The target was an ACT domain-containing protein from Paraburkholderia, and the sequence used may cover only one domain of it. The binding site combined an exposed strand and its adjoining loop with the start of a helix, giving a hydrophobic patch bordered by basic side chains.

Target sequence: MLQSTATPATVAPRGLRSPASSAPSAPVRVPLVTLDVTVPGTSSTTGRRALQAALGKNLRLYVVTIDKRNERITFRVEVISRTLDEVIGALARALDRAILGRAVESVIRQPRDFSLGR

Starting minibinder, 68 residues: DNYLEFKFNDDGTAYLRIGGKTYYITPKNFKKYIKELEKIAKKLKKEDLDMYFDLEDVLEVLESVYLQ

Predicted structure:
Amino acid sequence: MLQSTATPATVAPRGLRSPASSAPSAPVRVPLVTLDVTVPGTSSTTGRRALQAALGKNLRLYVVTIDKRNERITFRVEVISRTLDEVIGALARALDRAILGRAVESVIRQPRDFSLGR
Amino acid sequence: DNYLEFKFNDDGTAYLRIGGKTYYITPKNFKKYIKELEKIAKKLKKEDLDMYFDLEDVLEVLESVYLQ
């Protein structure tokens, strides 16, 4: 059973298991990378778009901290089907002054609709 | 004006300061705040689009965590 291997605080535990999954697809196991990324700025939209541009699809992210006084916004980033090294490399190339925090790599069953809800 | 500060804690609680008001949010009390925060978001959409998008990002995470 796969539940404990993907316990990095996934924020969408239910609504992303659609009823359509009652016709089971073969389970595919993919890496899941979860990490916190702090970017400079005062706009979560700007930060989100920069992360989306850096990491592409198979990305889910959500804001963890907005600190407009210190101009820092932290996102929790979840990426599937890429390794931790690949994710860190992409962030380092794309983001100039990002601070990378806690990172966890695990293995999960690939969800049908992992991508962002918006 | 910096009226928005947000922190989501590892223990599942959250802190939100917006418009001079502070919300200490837990899984048990989020439901009583959701309508008020949605009203604030509607007002921000007309008055401060950057803060509107910031609040919408906050609400997305809180709804994802607290509403099943």

The binder's first strand paired with the target backbone at Val64 and Ile66, while its second helix stretched from the target's Ser44 and Lys68 to Tyr62. All structures and binding changes described here were computational predictions, not experimental observations. Every replacement was made in the binder, on the running best at the time.

## Variant 1: position 56

In the second helix, p.Glu56Ile replaced a glutamate that only brushed the target's Arg118. The variant was predicted to bind more tightly and became the running best. Ile56 made no lasting contact with the target, so the contacts did not explain the gain.

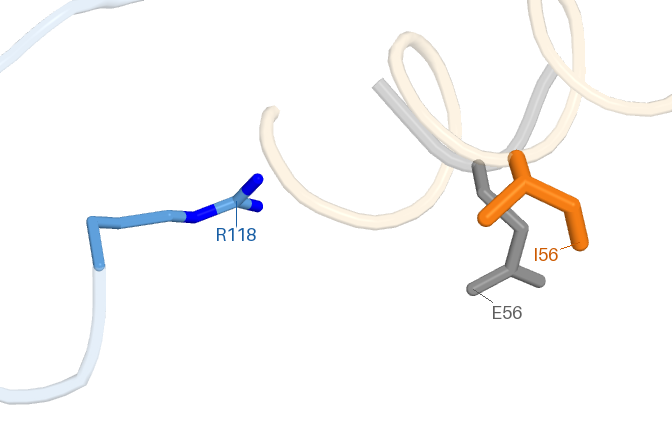
The p.Glu56Ile site near target Arg118, with the old side chain gray, the new one orange and target residues blue. The close-ups each come from a single predicted structure, whose polar contacts are dashed; the description keeps to bonds found in a majority of the models.

## Variant 2: positions 50 and 60

The helix replacements p.Asp50Trp and p.Glu60Lys removed an aspartate with no regular partner and a glutamate salt-bridged to target Arg118. Predicted affinity was far lower, and the pair was discarded. The binder could no longer be placed reliably. A bulky indole or a charge reversal near an arginine could each have been responsible.

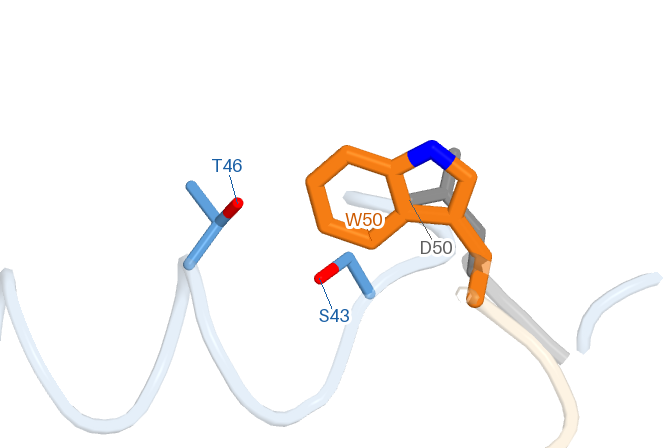
The p.Asp50Trp site with target Ser43 and Thr46.

## Variant 3: positions 5 and 6

On the first strand, p.Glu5Trp accompanied p.Phe6Leu. Glu5 had formed a salt bridge with target Arg69, though close to the acidic Asp67. Phe6 had rested on the target's Val63, Val64 and Ile66, with a backbone hydrogen bond to Ile66. This was a much poorer predicted binder and was dropped. Its position was uncertain; leucine may have covered the hydrophobic patch inadequately, but tryptophan could also have interfered.

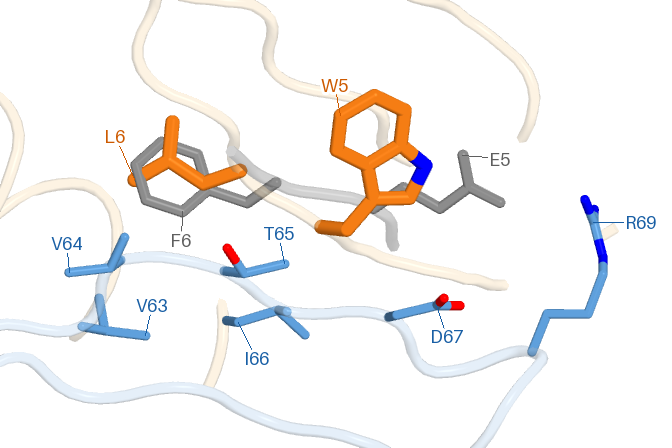
The p.Glu5Trp and p.Phe6Leu variant laid onto the earlier pose, with target Val63 to Asp67 and Arg69.

## Variant 4: position 64

Late in the second helix, p.Ser64Gln lengthened a side chain that had no consistent target contact. The variant was predicted to bind more weakly and was not kept. Gln64 merely grazed target Arg60, which offered no clear explanation.

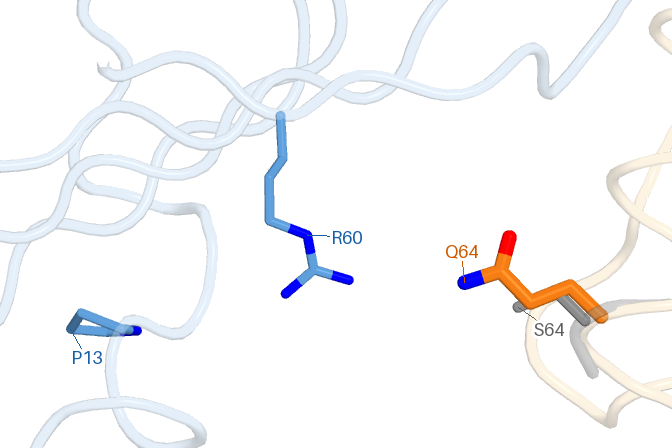
The p.Ser64Gln site with target Pro13 and Arg60.

## Variant 5: position 60

With p.Glu60Tyr, an aromatic ring replaced the glutamate paired with target Arg118. Predicted affinity was about the same, and the running best stood. Tyr60 lay against the target's Tyr62 and Arg118, so ring packing may have compensated for the lost salt bridge.

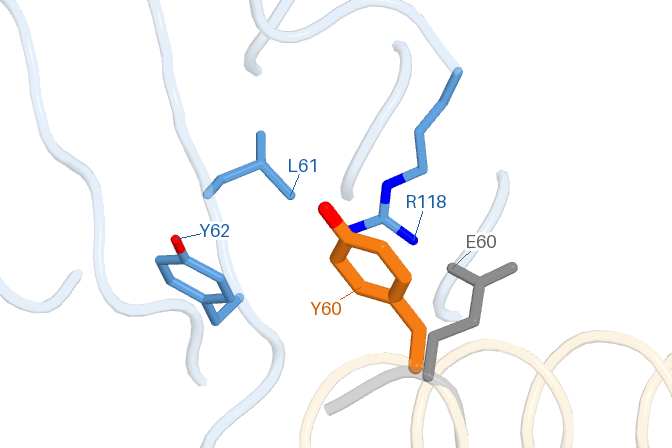
The p.Glu60Tyr site with target Leu61, Tyr62 and Arg118.

## Variant 6: positions 3 and 60

The replacement p.Tyr3Arg removed an N-terminal loop ring resting on target Arg69, while p.Glu60His removed the salt bridge to Arg118. The result was a poorer predicted binder and was set aside. Neither new residue engaged the target steadily. The binder's Val61 reached target Val63, but its Leu4 left Lys68. Losing both original interactions probably mattered, and arginine seemed ill suited to a basic loop.

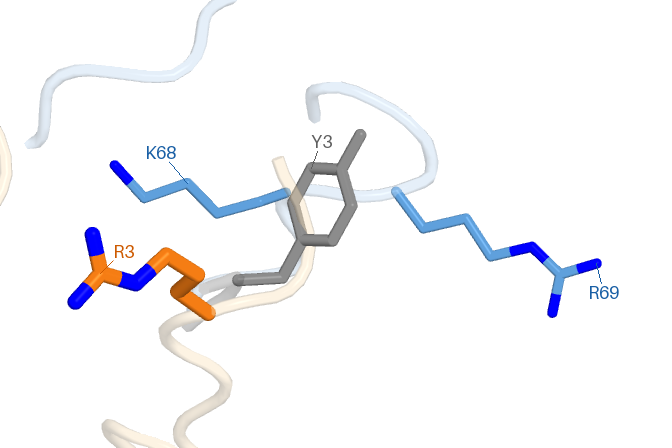
The p.Tyr3Arg site with target Lys68 and Arg69.

## Variant 7: positions 12 and 53

Here p.Gly12Leu altered a second-strand residue without a regular target partner, and p.Phe53Gln a helix residue skimming the target's Ser44 and Thr45. Predicted affinity was lower, and neither was retained. Contacts at both positions were unchanged, so the cause may have lain in the binder's fold, through loss of glycine's flexibility or phenylalanine's hydrophobic bulk.

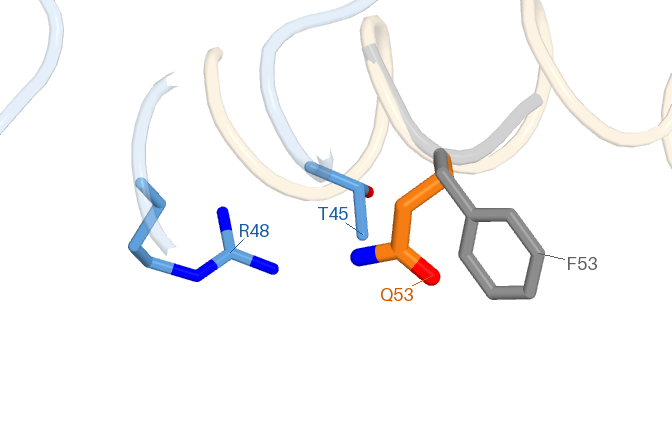
The p.Phe53Gln site with target Thr45 and Arg48.

## Variant 8: positions 54 and 58

The second helix received p.Asp54Asn and p.Val58Ala. Asp54 had hydrogen-bonded to the side chain and backbone of target Ser44 and formed a salt bridge with Lys68; Val58 had lightly touched target Val63 and Ile66. The variant was predicted to bind far more weakly and was rejected. No dependable arrangement emerged. Asparagine lacks the charge for that salt bridge, although alanine might also have left a cavity.

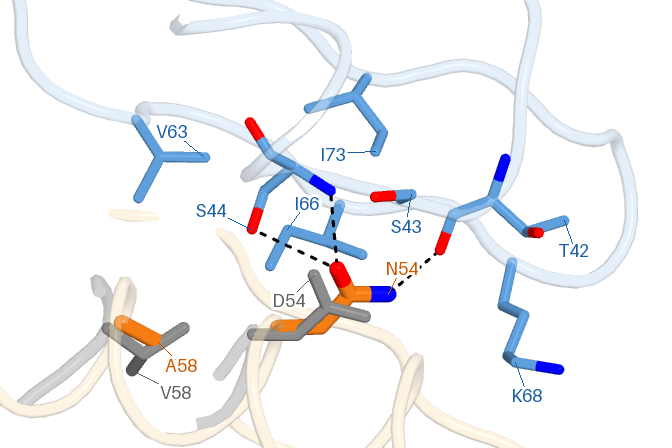
The p.Asp54Asn and p.Val58Ala sites with target residues including Ser44, Val63, Ile66 and Lys68.

## Variant 9: positions 4 and 50

This variant combined p.Leu4Met with p.Asp50Glu. Leu4 had nestled against the target's Ile66 and Lys68, bonding to the Lys68 backbone, whereas Asp50 had no steady partner. Predicted affinity was higher, and both entered the running best. Met4 preserved leucine's contacts. Glu50 hydrogen-bonded to target Thr42, lay against Thr42 and Ser43, and formed a salt bridge with Lys68. Its longer reach offered a plausible explanation, though neither replacement was tested alone.

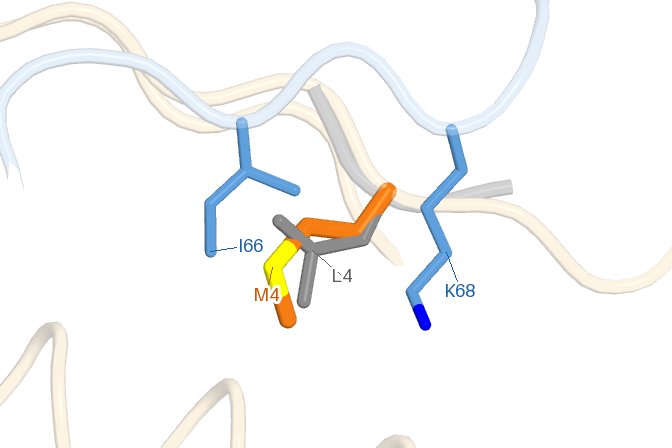
The p.Leu4Met site with target Ile66 and Lys68.

## Variant 10: positions 6 and 58

Next, p.Phe6Leu was paired with p.Val58Ser. Phe6 had covered the target strand from Val63 to Ile66, and Val58 had just reached Val63 and Ile66. Predicted affinity was much lower, so the running best remained. The complex could not be modelled with confidence. Both replacements reduced hydrophobic bulk over the same patch, and either might have undermined it.

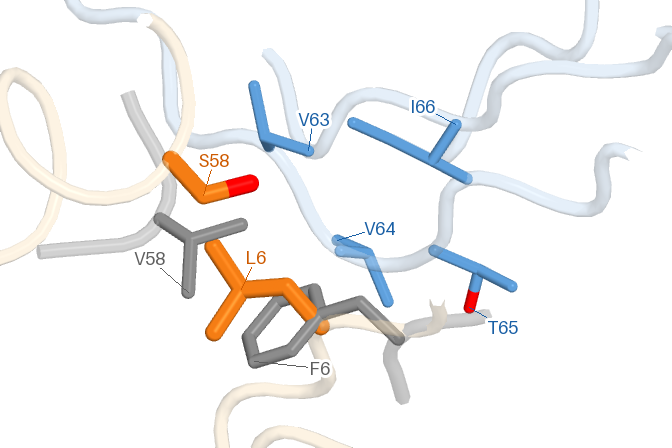
The p.Phe6Leu and p.Val58Ser sites with target Val63 to Ile66.

## Variant 11: positions 7 and 54

The replacement p.Lys7Tyr changed a strand residue glancing off target Val64 and Thr65, while p.Asp54Gln changed the aspartate linking target Ser44 and Lys68. A far poorer predicted binder resulted and was discarded. Its placement was again unreliable. Like asparagine earlier, glutamine removed the negative charge, suggesting that the carboxylate mattered, though both amides came with a second replacement.

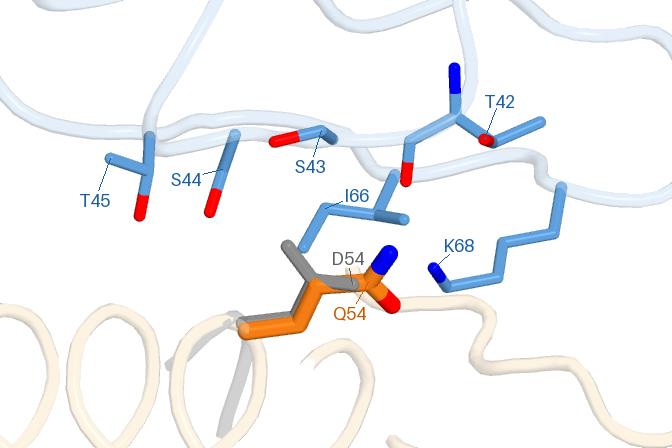
The p.Asp54Gln site, with the variant laid onto the earlier pose beside target Thr42 to Thr45, Ile66 and Lys68.

## Variant 12: positions 60 and 61

Here p.Glu60Tyr came with p.Val61Thr. By now Glu60 had no persistent target contact, while Val61 leaned on target Tyr62. The variant was predicted to bind more tightly and became the running best.

Tyr60 met target Tyr62, and Thr61 touched Tyr62 and Val63 while hydrogen-bonding to the Val63 backbone. The binder's Asp57 and Val65 also settled against target Ser44 and Tyr62, respectively. Threonine keeps valine's branched shape but adds a hydroxyl, well suited to an exposed strand edge. Tyrosine alone had been neutral in an earlier design, which pointed to threonine or to the combination.

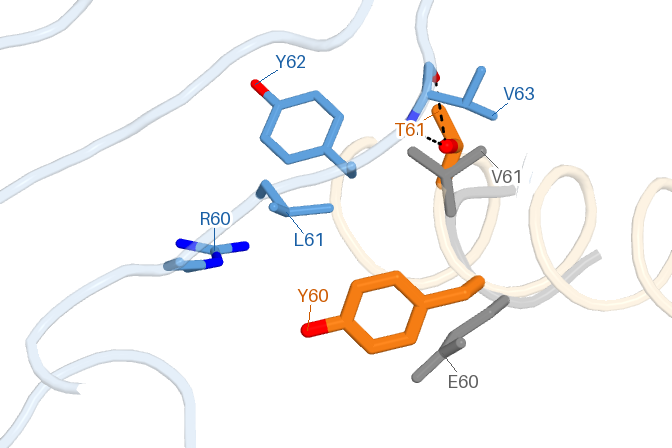
The p.Glu60Tyr and p.Val61Thr sites with target Arg60 to Val63.

## Variant 13: positions 53 and 61

The replacement p.Phe53Ser shrank the side chain skimming target Ser44 and Thr45, and p.Thr61Phe removed the hydroxyl bonded to target Val63. Predicted affinity was lower, and the pair was dropped. Ser53 kept its faint contacts; Phe61 spread across target Tyr62 to Val64 without the hydrogen bond. Neighbouring contacts shifted, and the binder's Asp10 lost a salt bridge to target Arg102. The ring may have displaced the helix, though serine could also have contributed.

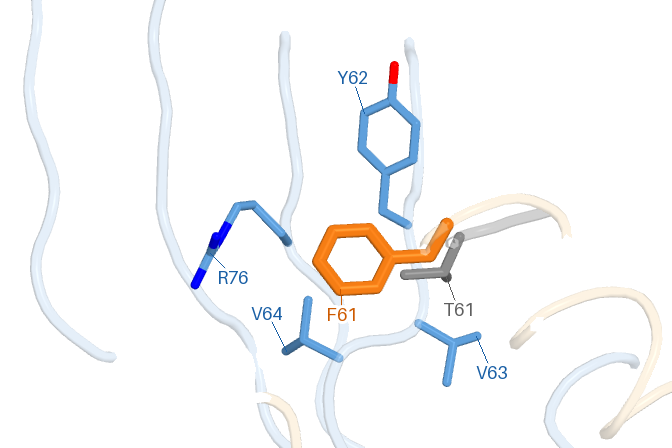
The p.Thr61Phe site with target Tyr62 to Val64 and Arg76.

## Variant 14: positions 8 and 30

With p.Phe8Leu came p.Phe30Tyr. Phe8 had touched target Val64 and bonded to its backbone; Phe30, in the first helix, had no regular target contact. The variant was predicted to bind about as tightly and was not adopted. Leu8 kept both interactions and Tyr30 added none, suggesting that position 8 did not require a ring.

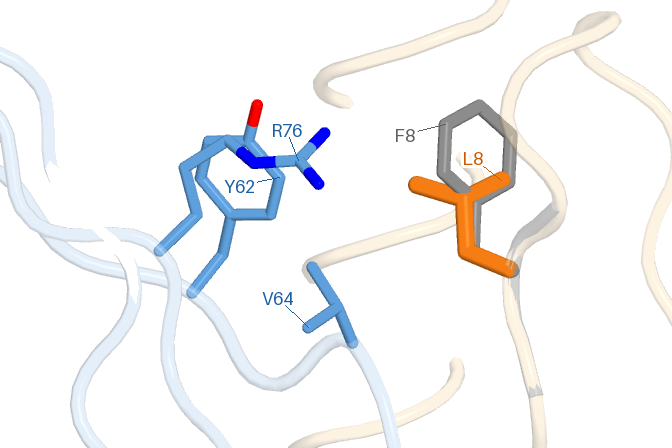
The p.Phe8Leu site with target Tyr62, Val64 and Arg76.

## Variant 15: positions 3 and 6

The replacements p.Tyr3His and p.Phe6Met changed the rings resting on target Arg69 and on the Val63, Val64 and Ile66 patch, respectively. This poorer predicted binder was not carried forward. Met6 retained the strand contacts and added target Thr65, but His3 lost hold of Arg69. The binder's Asp10 and Val65 also parted from target Arg102 and Tyr62. Either histidine's smaller ring or methionine's flexibility may have loosened the fit.

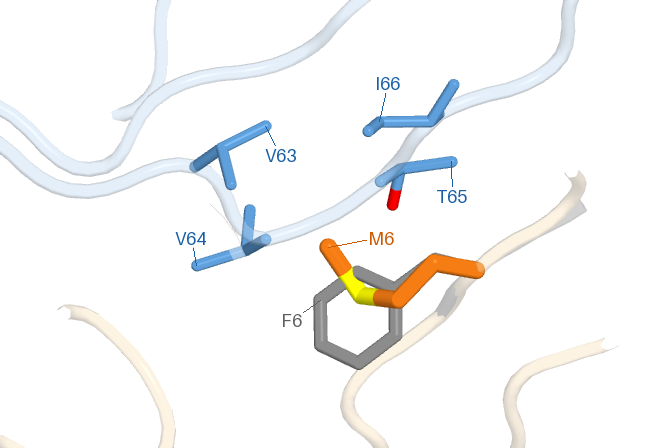
The p.Phe6Met site with target Val63 to Ile66.

## Variant 16: position 53

Alone, p.Phe53Leu replaced the ring at the fringe of target Ser44 and Thr45. Predicted affinity was essentially unchanged, and the running best stayed. Leu53 made the same faint contacts. Since glutamine and serine had appeared in poorer predicted binders, hydrophobicity here may have mattered more than aromaticity.

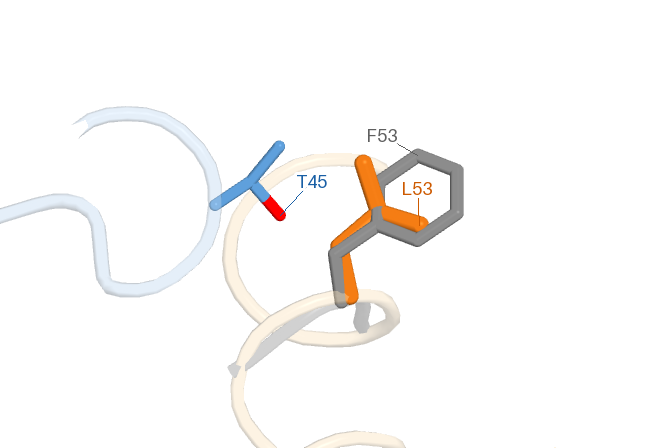
The p.Phe53Leu site with target Thr45.

## Variant 17: positions 50 and 61

The replacement p.Glu50Asp shortened the acid engaging target Thr42, Ser43 and Lys68, while p.Thr61Gln lengthened the residue fitted against target Tyr62 and Val63. The variant was predicted to bind much more weakly and was rejected. No trustworthy binding geometry was found. Earlier designs had tolerated Asp50, which cast suspicion on glutamine's length, or on disturbing both ends of the helix together.

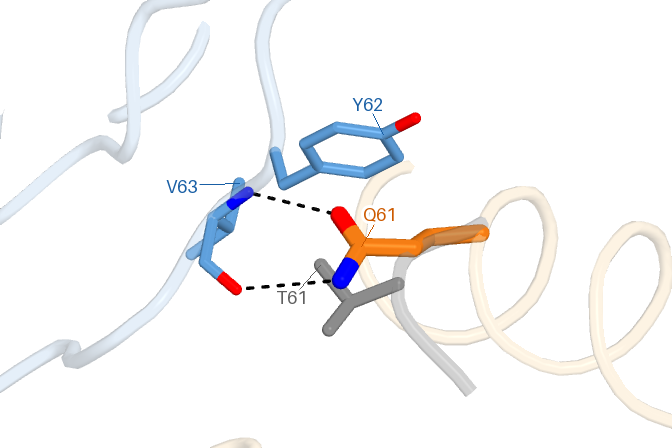
The p.Thr61Gln site with target Tyr62 and Val63.

## Variant 18: positions 5 and 53

Here p.Glu5Gln neutralised a strand residue that now only grazed target Ile66, and p.Phe53Leu again replaced the ring near target Ser44 and Thr45. The variant was a comparable predicted binder and was not adopted. Gln5 brushed target Ile66 and Asp67, while Leu53 remained peripheral. As leucine alone had been neutral, the charge at position 5 appeared dispensable.

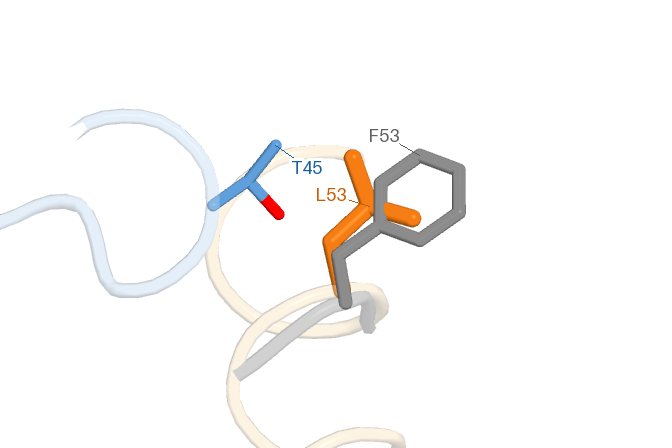
The p.Phe53Leu site in this double variant, with target Thr45.

## What the predictions favored

The best design overall was variant 12, carrying p.Leu4Met, p.Asp50Glu, p.Glu56Ile, p.Glu60Tyr and p.Val61Thr. It was predicted to bind far more tightly than the start, with a confidently modelled interface.

Final sequence: DNYMEFKFNDDGTAYLRIGGKTYYITPKNFKKYIKELEKIAKKLKKEDLEMYFDLIDVLYTLESVYLQ

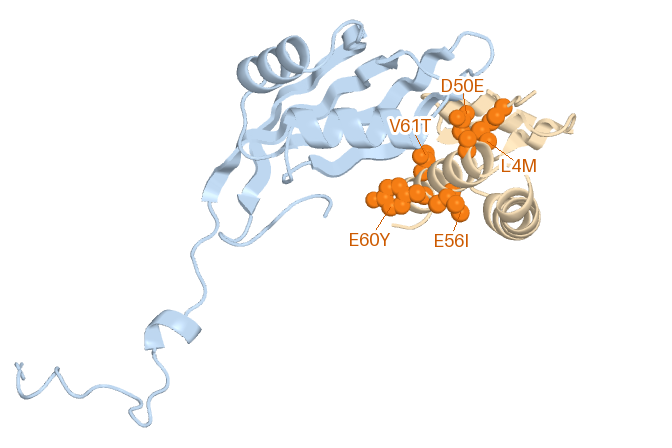
The final complex, with the target pale blue, the binder pale orange and side chains differing from the start as orange spheres.

The predictions favored a binder strand paired through positions 4, 6 and 8 with the target backbone at Lys68, Ile66 and Val64. Hydrophobic side chains suited all three, with phenylalanine preferred at 6 and leucine tolerated at 8. Tyr3 against target Arg69 and Asp10 against Arg102 flanked this strand.

On the helix, they favored acids facing the target's Thr42, Ser44, Arg48 and Lys68: glutamate at 50 and aspartate at 54 and 57. Farther along, a compact threonine at 61 bonded to target Val63, while Tyr60 and Val65 gathered around target Tyr62. Isoleucine at 56 helped for no evident reason.

The changes to avoid were neutralising Asp54, replacing Tyr3 or Phe6, shrinking Val58, making position 53 polar, enlarging Thr61 or Ser64, and placing basic residues beside the target's arginines. Most of these cautions came from paired replacements, so they remained inferences about the individual positions.